Designing a minibinder for the small subunit of exodeoxyribonuclease 7

The target, a bacterial exodeoxyribonuclease 7 small subunit: MPDHDIPADIAALSFEEALKQLEELVRQLEKGESRLDDAIQAYERGANLKRHCEAKLAEARLKVDKISFGPGGEIGTQPMDRD

The starting binder, 94 residues long: SPLSPSLLLFLSFLDYLEIAAENGDPPENPNGVRLGLTPEERRQVVAVAEAEVAAAASGSSSALAAARARKREVVVRVFNRAQERYKERKRREQ

The two are predicted to dock like this:
């Protein structure tokens, strides 16, 4: 079932692309130039990107059952994804 | 390449927000990256986040569960303390 709560532009991302966007969000927040409204939107987008990464790993786990990207928000550093 | 400390902190703060929402206690300072953690607090959060990654890579479900429990404890403690500092500062600025 498609991710109904995930924005379409995020749903289209690969695991690696979503991870890169998470890194970009962190860099933007670290600059400290964000208004409160912009920071809230960044955390919402970050949560959606995290959920998307978790969904991608869960799909792979159903086939392999070896990689964890659980509710703790942990992200793997070796994306050996299969197309 | 390994996950950066800043990304690990950001993801750990997202975990904290979920925990706080479950407890009905949303944080007052939504900018977690700039929450004002001390260097020691940053190191503590990064260390438990890295340990969780390592435990996940080990393939041991019991090691992962233990690492997650420890991360949750540290994350809740550190970010709650930082939020209390923020709340106290706001009260004094009136």
């Amino acid at each position: 079932m498609p991710d109904h709560d995930i924005p379409a532009d995020i749903a289209a991302l690969s695991f690696e692309e979503a991870l890169k966007q998470l890194e970009e969000l962190v860099r933007q927040l670290e600059k400290g130039e964000s208004r409160l409204d912009d920071a809230i939107q960044a955390y919402e987008r970050g949560a959606n990107l995290k959920r998307h990464c978790e969904a991608k790993l869960a799909e792979a786990r159903l086939k392999v059952d070896k990689i964890s990207f659980g509710p703790g928000g942990e992200i793997g550093t070796q994306p050996m994804d299969r197309d | 390449s390994p996950l950066s400390p800043s990304l690990l902190l950001f993801l750990s703060f997202l975990d904290y927000l979920e925990i706080a929402a479950e407890n009905g206690d949303p944080p007052e300072n939504p900018n977690g990256v700039r929450l004002g953690l001390t260097p020691e607090e940053r190191r503590q959060v990064v260390a438990v986040a890295e340990a969780e990654v390592a435990a996940a890579a080990s393939g041991s479900s019991s090691a992962l569960a233990a690492a997650r429990a420890r991360k949750r404890e540290v994350v809740v403690r550190v970010f709650n303390r930082a939020q209390e500092r923020y709340k106290e500062r706001k009260r004094r600025e009136q």

The site is a mostly helical surface, where target L19, L22, V26, L29, L36, I40 and Y43 offer nonpolar contacts and target E30 and K50 supply charge. The binder meets it mainly with its first helix and the beginning of its second. Every structure and binding effect described here is computed, not measured.

Each step makes replacements in the parent, the best binder so far, and is compared with it. Replacements carry forward only when a variant becomes the new parent.

1. Would you keep the A21G and V33L variant or drop it? Drop it; predicted binding suffers. Binder V33, in helix 2, rests against target E30 while its backbone hydrogen-bonds to target Y43. Leucine may disturb that fit, or glycine may loosen helix 1, where binder A21 has no steady target contact. The variant cannot be placed reliably, so both explanations remain guesses.

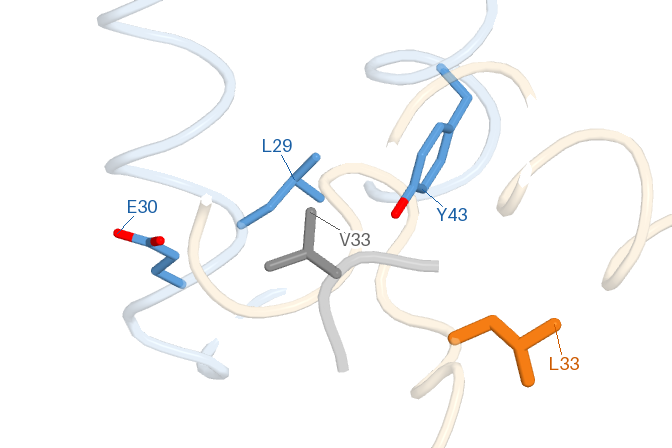
V33L overlaid on the parent's pose, with the old side chain gray, the new one orange, and target L29, E30 and Y43 blue. Here and below, any dashes link polar atoms that lie close in one sampled model; some don't hold up in repeat predictions, and the text doesn't count them.

2. Does the L14Y and E52R variant gain or lose affinity? It loses a great deal of predicted affinity. Binder L14, in helix 1, lies against target G46 and K50, while binder E52, in helix 3, is outside the interface. Glycine lets a neighboring helix come close, so tyrosine may be too bulky here, though its placement is uncertain.

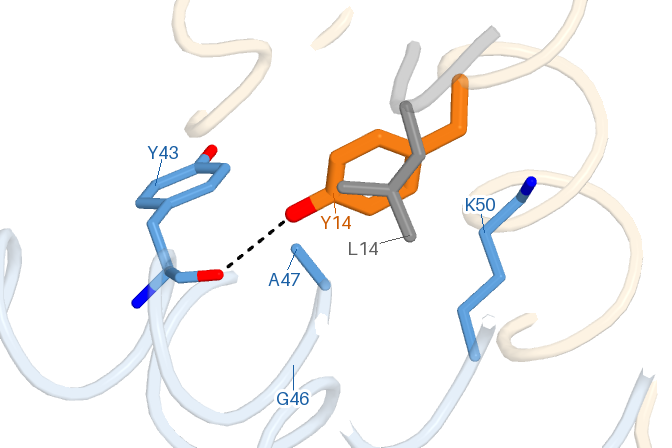
L14Y beside target Y43, G46, A47 and K50.

3. Are S6I and V53H bad news for binding? Yes, modelled binding suffers. Binder S6, in helix 1, hydrogen-bonds to target E30, which an isoleucine side chain cannot do. Binder V53 has no lasting target contact, but histidine could unsettle helix 3. No dependable complex emerges to help distinguish these possibilities.

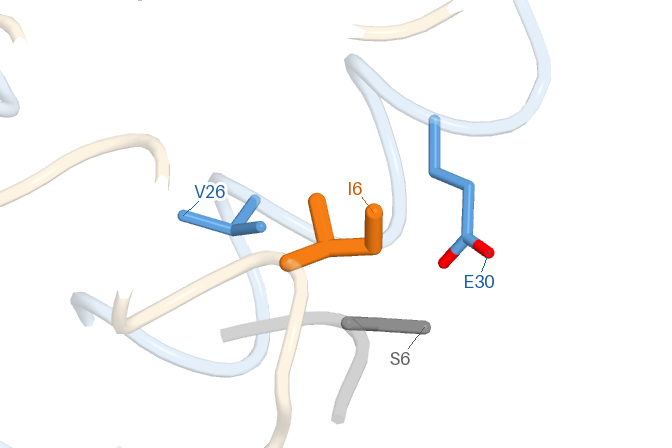
S6I beside target V26 and E30.

4. Do S6Y and N31V bring stronger binding than the parent's? No, binding is predicted to weaken. In the parent, binder S6 hydrogen-bonds to target E30 and binder N31 to target Y43. Valine has no polar group, and tyrosine holds its hydroxyl much farther out than serine. Both bonds may be lost, although the new arrangement is unresolved.

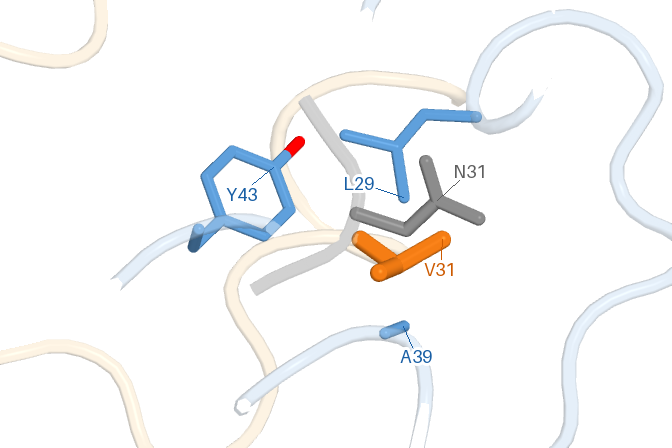
N31V among target L29, A39 and Y43.

5. Do L11S and L64E make the binder stick better? No, they make computed binding much worse, with no clear docking position. Binder L11, in helix 1, contacts target L22 and K50, and small, polar serine probably covers them poorly. Binder L64 is outside the interface, but a charge there could disrupt the packing of helix 4.

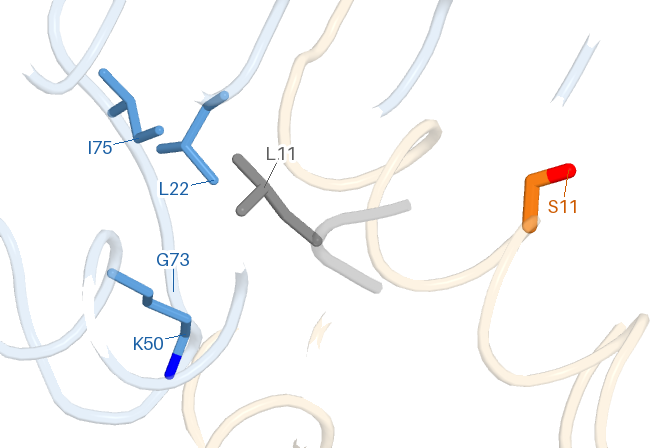
L11S overlaid on the parent's pose, near target L22 and K50.

6. Do L3S and V53A help, hurt or make no difference? They hurt badly in the prediction. Binder L3, in the opening loop, meets target L19, a leucine pairing that serine is unlikely to reproduce. Alanine also removes bulk from helix 3. The variant's position is uncertain, and either replacement could contribute.

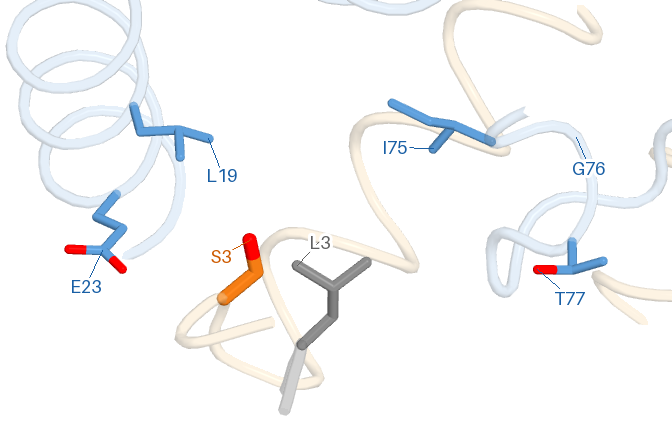
L3S near target L19, E23 and I75.

7. Is the L7W and A56K variant one to keep or drop? Drop it; expected binding falls. Binder L7, in helix 1, sits against target L22, and binder A56, in helix 3, only grazes target S68. Tryptophan preserves the nonpolar character but may overfill the space, an idea that the poorly defined complex cannot confirm.

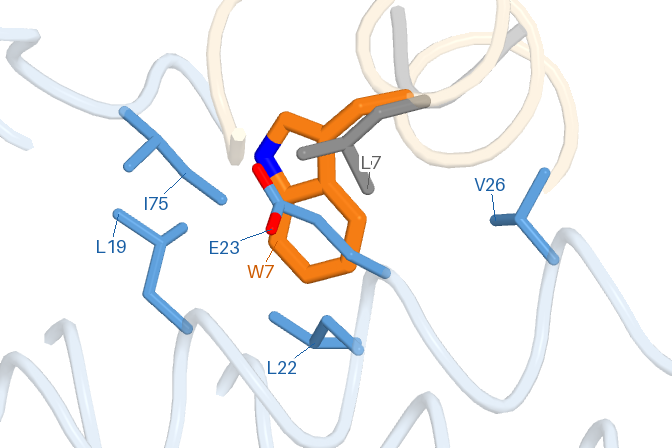
L7W overlaid on the parent's pose, among target L19, L22, E23 and V26.

8. Do F10I and V33W raise or lower affinity? They lower predicted affinity. Binder F10, in helix 1, nestles among target L22, V26, L29, Y43 and G46, a span that isoleucine probably cannot fill. Tryptophan may meanwhile crowd the spot where binder V33 meets target E30 and Y43. Neither new side chain can be located with confidence.

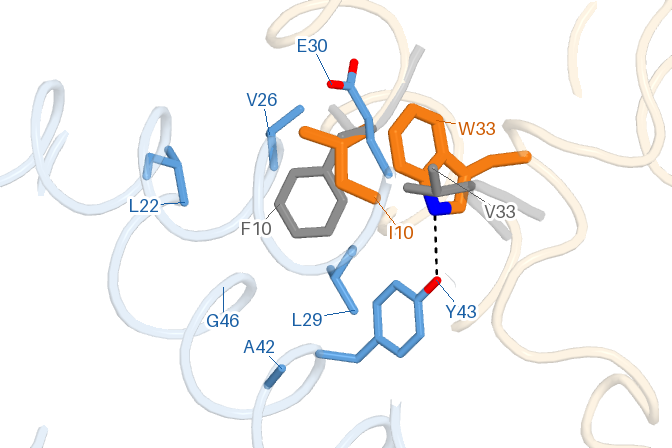
F10I and V33W with target L22, V26, L29, E30, Y43 and G46.

9. Are N23K and R77E bad news? No, the news is neutral: predicted binding stays about level, and the parent stands. Neither position, in helices 1 and 4 respectively, holds a target contact before or after. The binder shifts, bringing its L3 against target F69 and its E18 into a salt bridge with target R51, yet these additions bring no evident benefit.

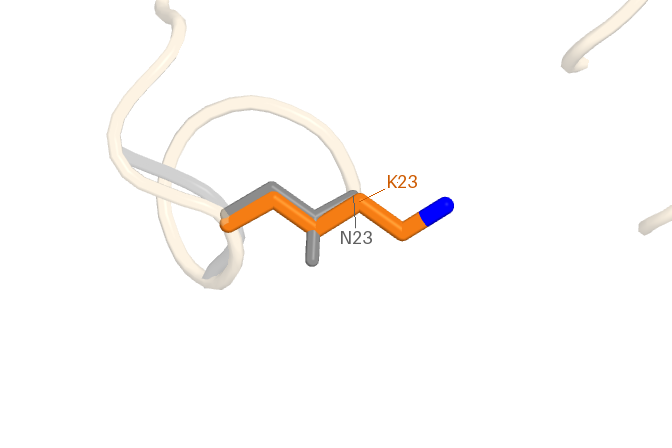
N23K, with the parent overlaid on the variant's pose.

10. Do L3A and R68P strengthen binding? No, modelled binding weakens sharply, leaving no trustworthy picture of the complex. Alanine shortens the side chain with which binder L3 reaches target L19. Binder R68 is outside the interface, but it lies in helix 4, and proline tends to break helices, so damage to the fold is also plausible.

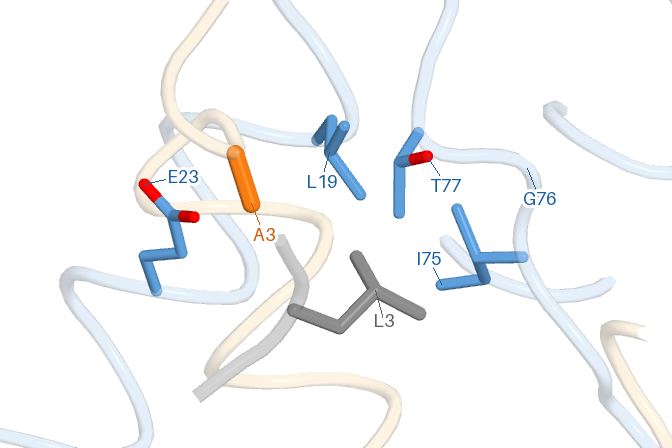
L3A overlaid on the parent's pose, near target L19, E23 and I75.

11. Does the binder hold on better with F10K and L14W? No, predicted binding is far worse. Lysine puts a charge where binder F10 occupies the nonpolar patch around target L22, V26 and L29. Tryptophan adds bulk where binder L14 approaches target G46 and K50. Either could explain why the variant finds no convincing fit.

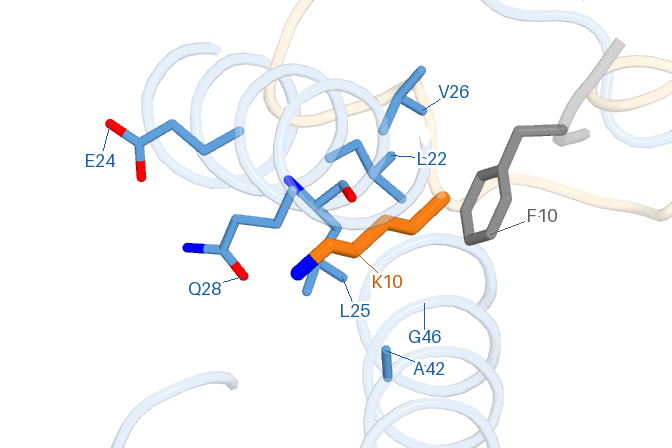
F10K overlaid on the parent's pose, near target L22, L25, V26 and G46.

12. How do R34F and N80D rate: helpful, harmful or neutral? Very helpful to predicted binding, and this variant becomes the parent. Binder R34, in helix 2, hydrogen-bonds to the backbone of target E30 and touches target G32, whereas phenylalanine only brushes target E30 and Y43. Binder position 80, in helix 4, stays outside the interface. As the binder shifts, its L17 and P30 gain contact with target Y43 and its N29 with target L36, while its V33 loses the backbone bond to target Y43. The benefit may come from this repacking, but neither replacement can be credited alone.

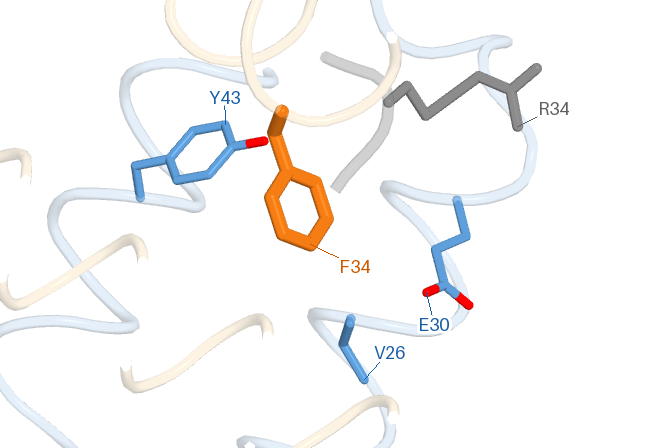
R34F near target V26, E30 and Y43, with the earlier binder overlaid on the variant's pose.

13. Would you keep or drop F10M with N31E? Drop them; computed binding suffers heavily. Methionine retains target V26, L29 and Y43 but loses the ring's contacts with target L22, L25 and G46. Glutamate trades the hydrogen bond to target Y43 for one to the backbone of target G32. Binder L14 gains target A47, but binder L11 loses target L22, suggesting thinner coverage of the nonpolar patch.

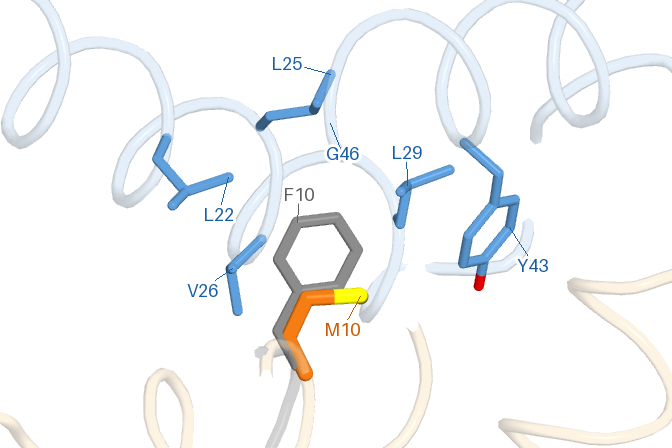
F10M among target L22, L25, V26, L29, Y43 and G46.

14. Is affinity gained or lost with P30F and N31W? Much of it is predicted to be lost. Binder P30 fits against target I40 and Y43, while binder N31 touches target A39 and hydrogen-bonds to target Y43. Two large aromatics may not fit at the start of helix 2, though no reliable structure shows where they go.

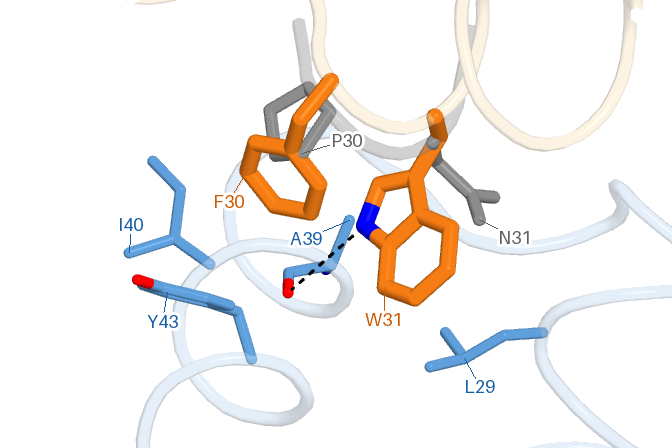
P30F and N31W beside target L29, A39, I40 and Y43.

15. Do N29W and P30M spell trouble for binding? Yes, expected binding drops steeply. Binder N29, in the loop before helix 2, touches target L36, but tryptophan finds no steady partner. Methionine keeps proline's contact with target Y43 and loses target I40, and the binder shifts. Here, larger side chains end up reaching less of the target.

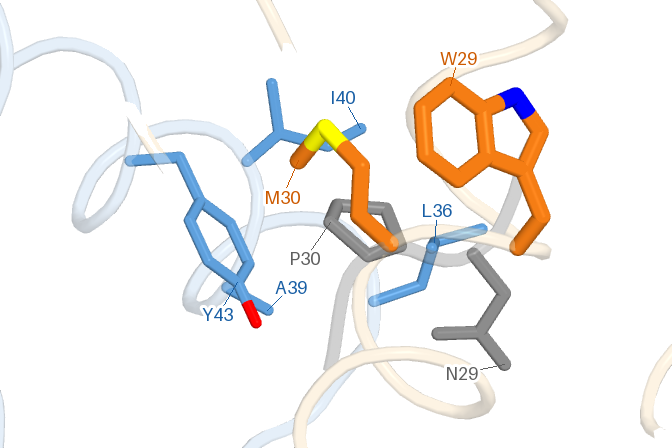
N29W and P30M with target L36, A39, I40 and Y43.

16. Do N29D and V75I give stronger binding than the parent's? Yes, stronger binding is predicted, and both join R34F and N80D in the new parent. Aspartate, close to asparagine in size, keeps the contact with target L36, while binder position 75, in helix 4, remains outside the interface. Binder N31 gives up target A39 and gains a hydrogen bond to the backbone of target L29. Aspartate often stabilizes the start of a helix and might do so here, but its effect cannot be separated from that of V75I.

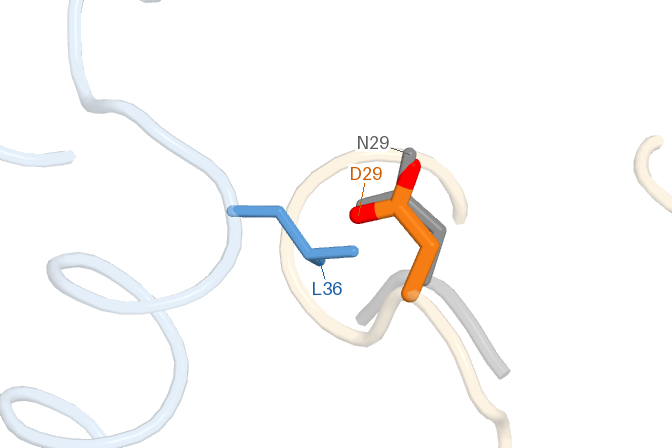
N29D beside target L36.

17. Do F10D and S61T improve the binder's grip? No, they make modelled binding much worse and leave its position unresolved. Short, charged aspartate is a poor chemical match for target L22, V26 and L29, which surround binder F10. That seems the likelier cause, since S61T is a mild replacement in helix 4, outside the parent's interface.

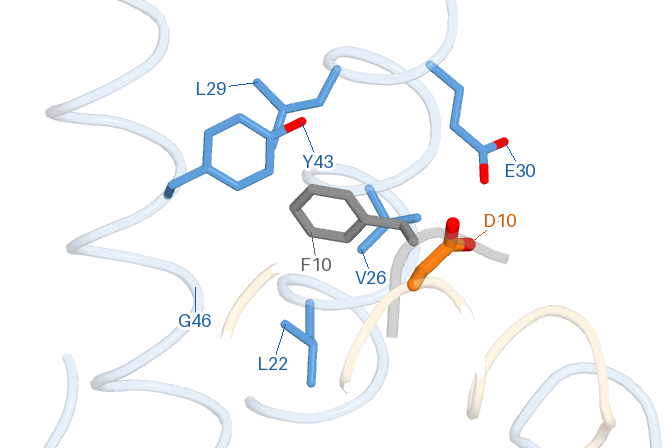
F10D among target L22, V26, L29, E30, Y43 and G46.

18. Do P30V and L35F help, hurt or change nothing? They hurt predicted binding severely. In helix 2, phenylalanine adds target L29 to leucine's contact with target E30, while valine keeps target Y43 but loses target I40. The binder shifts, separating its D29 from target L36 and its N31 from target L29. Those losses appear to outweigh the added contact.

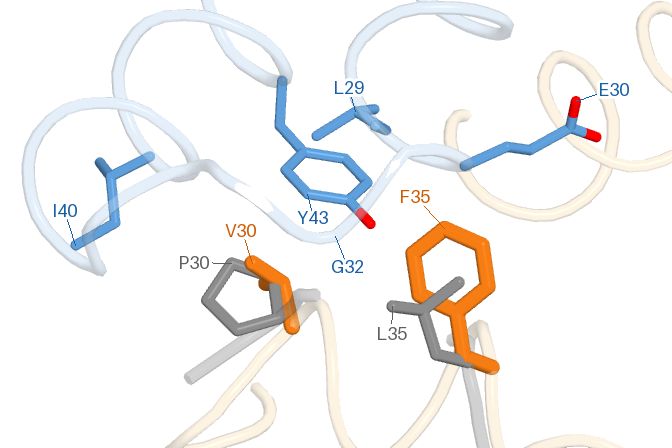
P30V and L35F with target L29, E30, G32, I40 and Y43.

19. Should the S60K and A63K variant be kept or dropped? Either would do; predicted binding hardly moves, and the parent stays. Binder S60, in a loop, has no steady target partner, whereas lysine reaches target D83 at the end of the chain, to no apparent advantage. Binder position 63, in helix 4, remains outside the interface.

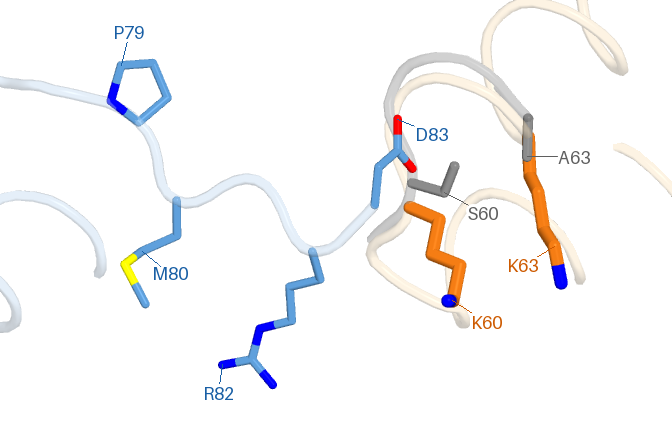
S60K and A63K with target P79, M80, R82 and D83.

The best design comes from step 16. It carries N29D, R34F, V75I and N80D, has a confidently modelled interface, and is predicted to bind far better than the starting binder.

Its sequence: SPLSPSLLLFLSFLDYLEIAAENGDPPEDPNGVFLGLTPEERRQVVAVAEAEVAAAASGSSSALAAARARKREVIVRVFDRAQERYKERKRREQ

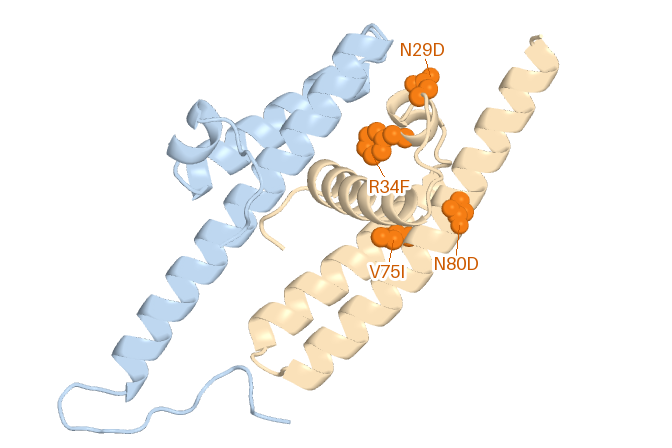
The final complex, with the target pale blue, the binder pale orange, and side chains that differ from the start as orange spheres.

So what does this target want? Because replacements come in pairs, lessons about single positions are inferences. The predictions favor a nonpolar face on helix 1, centered on binder F10, whose ring spans target L22, V26, L29, Y43 and G46. Variants with isoleucine, methionine, lysine or aspartate there all fare worse. Leucines at binder positions 3, 7, 11 and 14 extend that face, and binder F13 and L17 lean on target Y43. At the edges, binder S6 hydrogen-bonds to target E30 and binder D15 forms a salt bridge with target K50.

Around the start of helix 2, the predictions favor compact side chains: binder D29 against target L36, binder P30 against target I40 and Y43, and binder N31 bonding to target Y43 and the backbone of target L29. Farther along, binder L35 meets target E30, and binder F34 belongs to the favored design despite making little contact itself.

The predictions argue against charge at binder position 10, shrinking the leucines at 3 and 11, and large aromatics at 7, 14 and 29 through 31. They show no clear reward for extra contacts with the target's tail, and favor a close fit around target Y43 and the nonpolar patch beside it.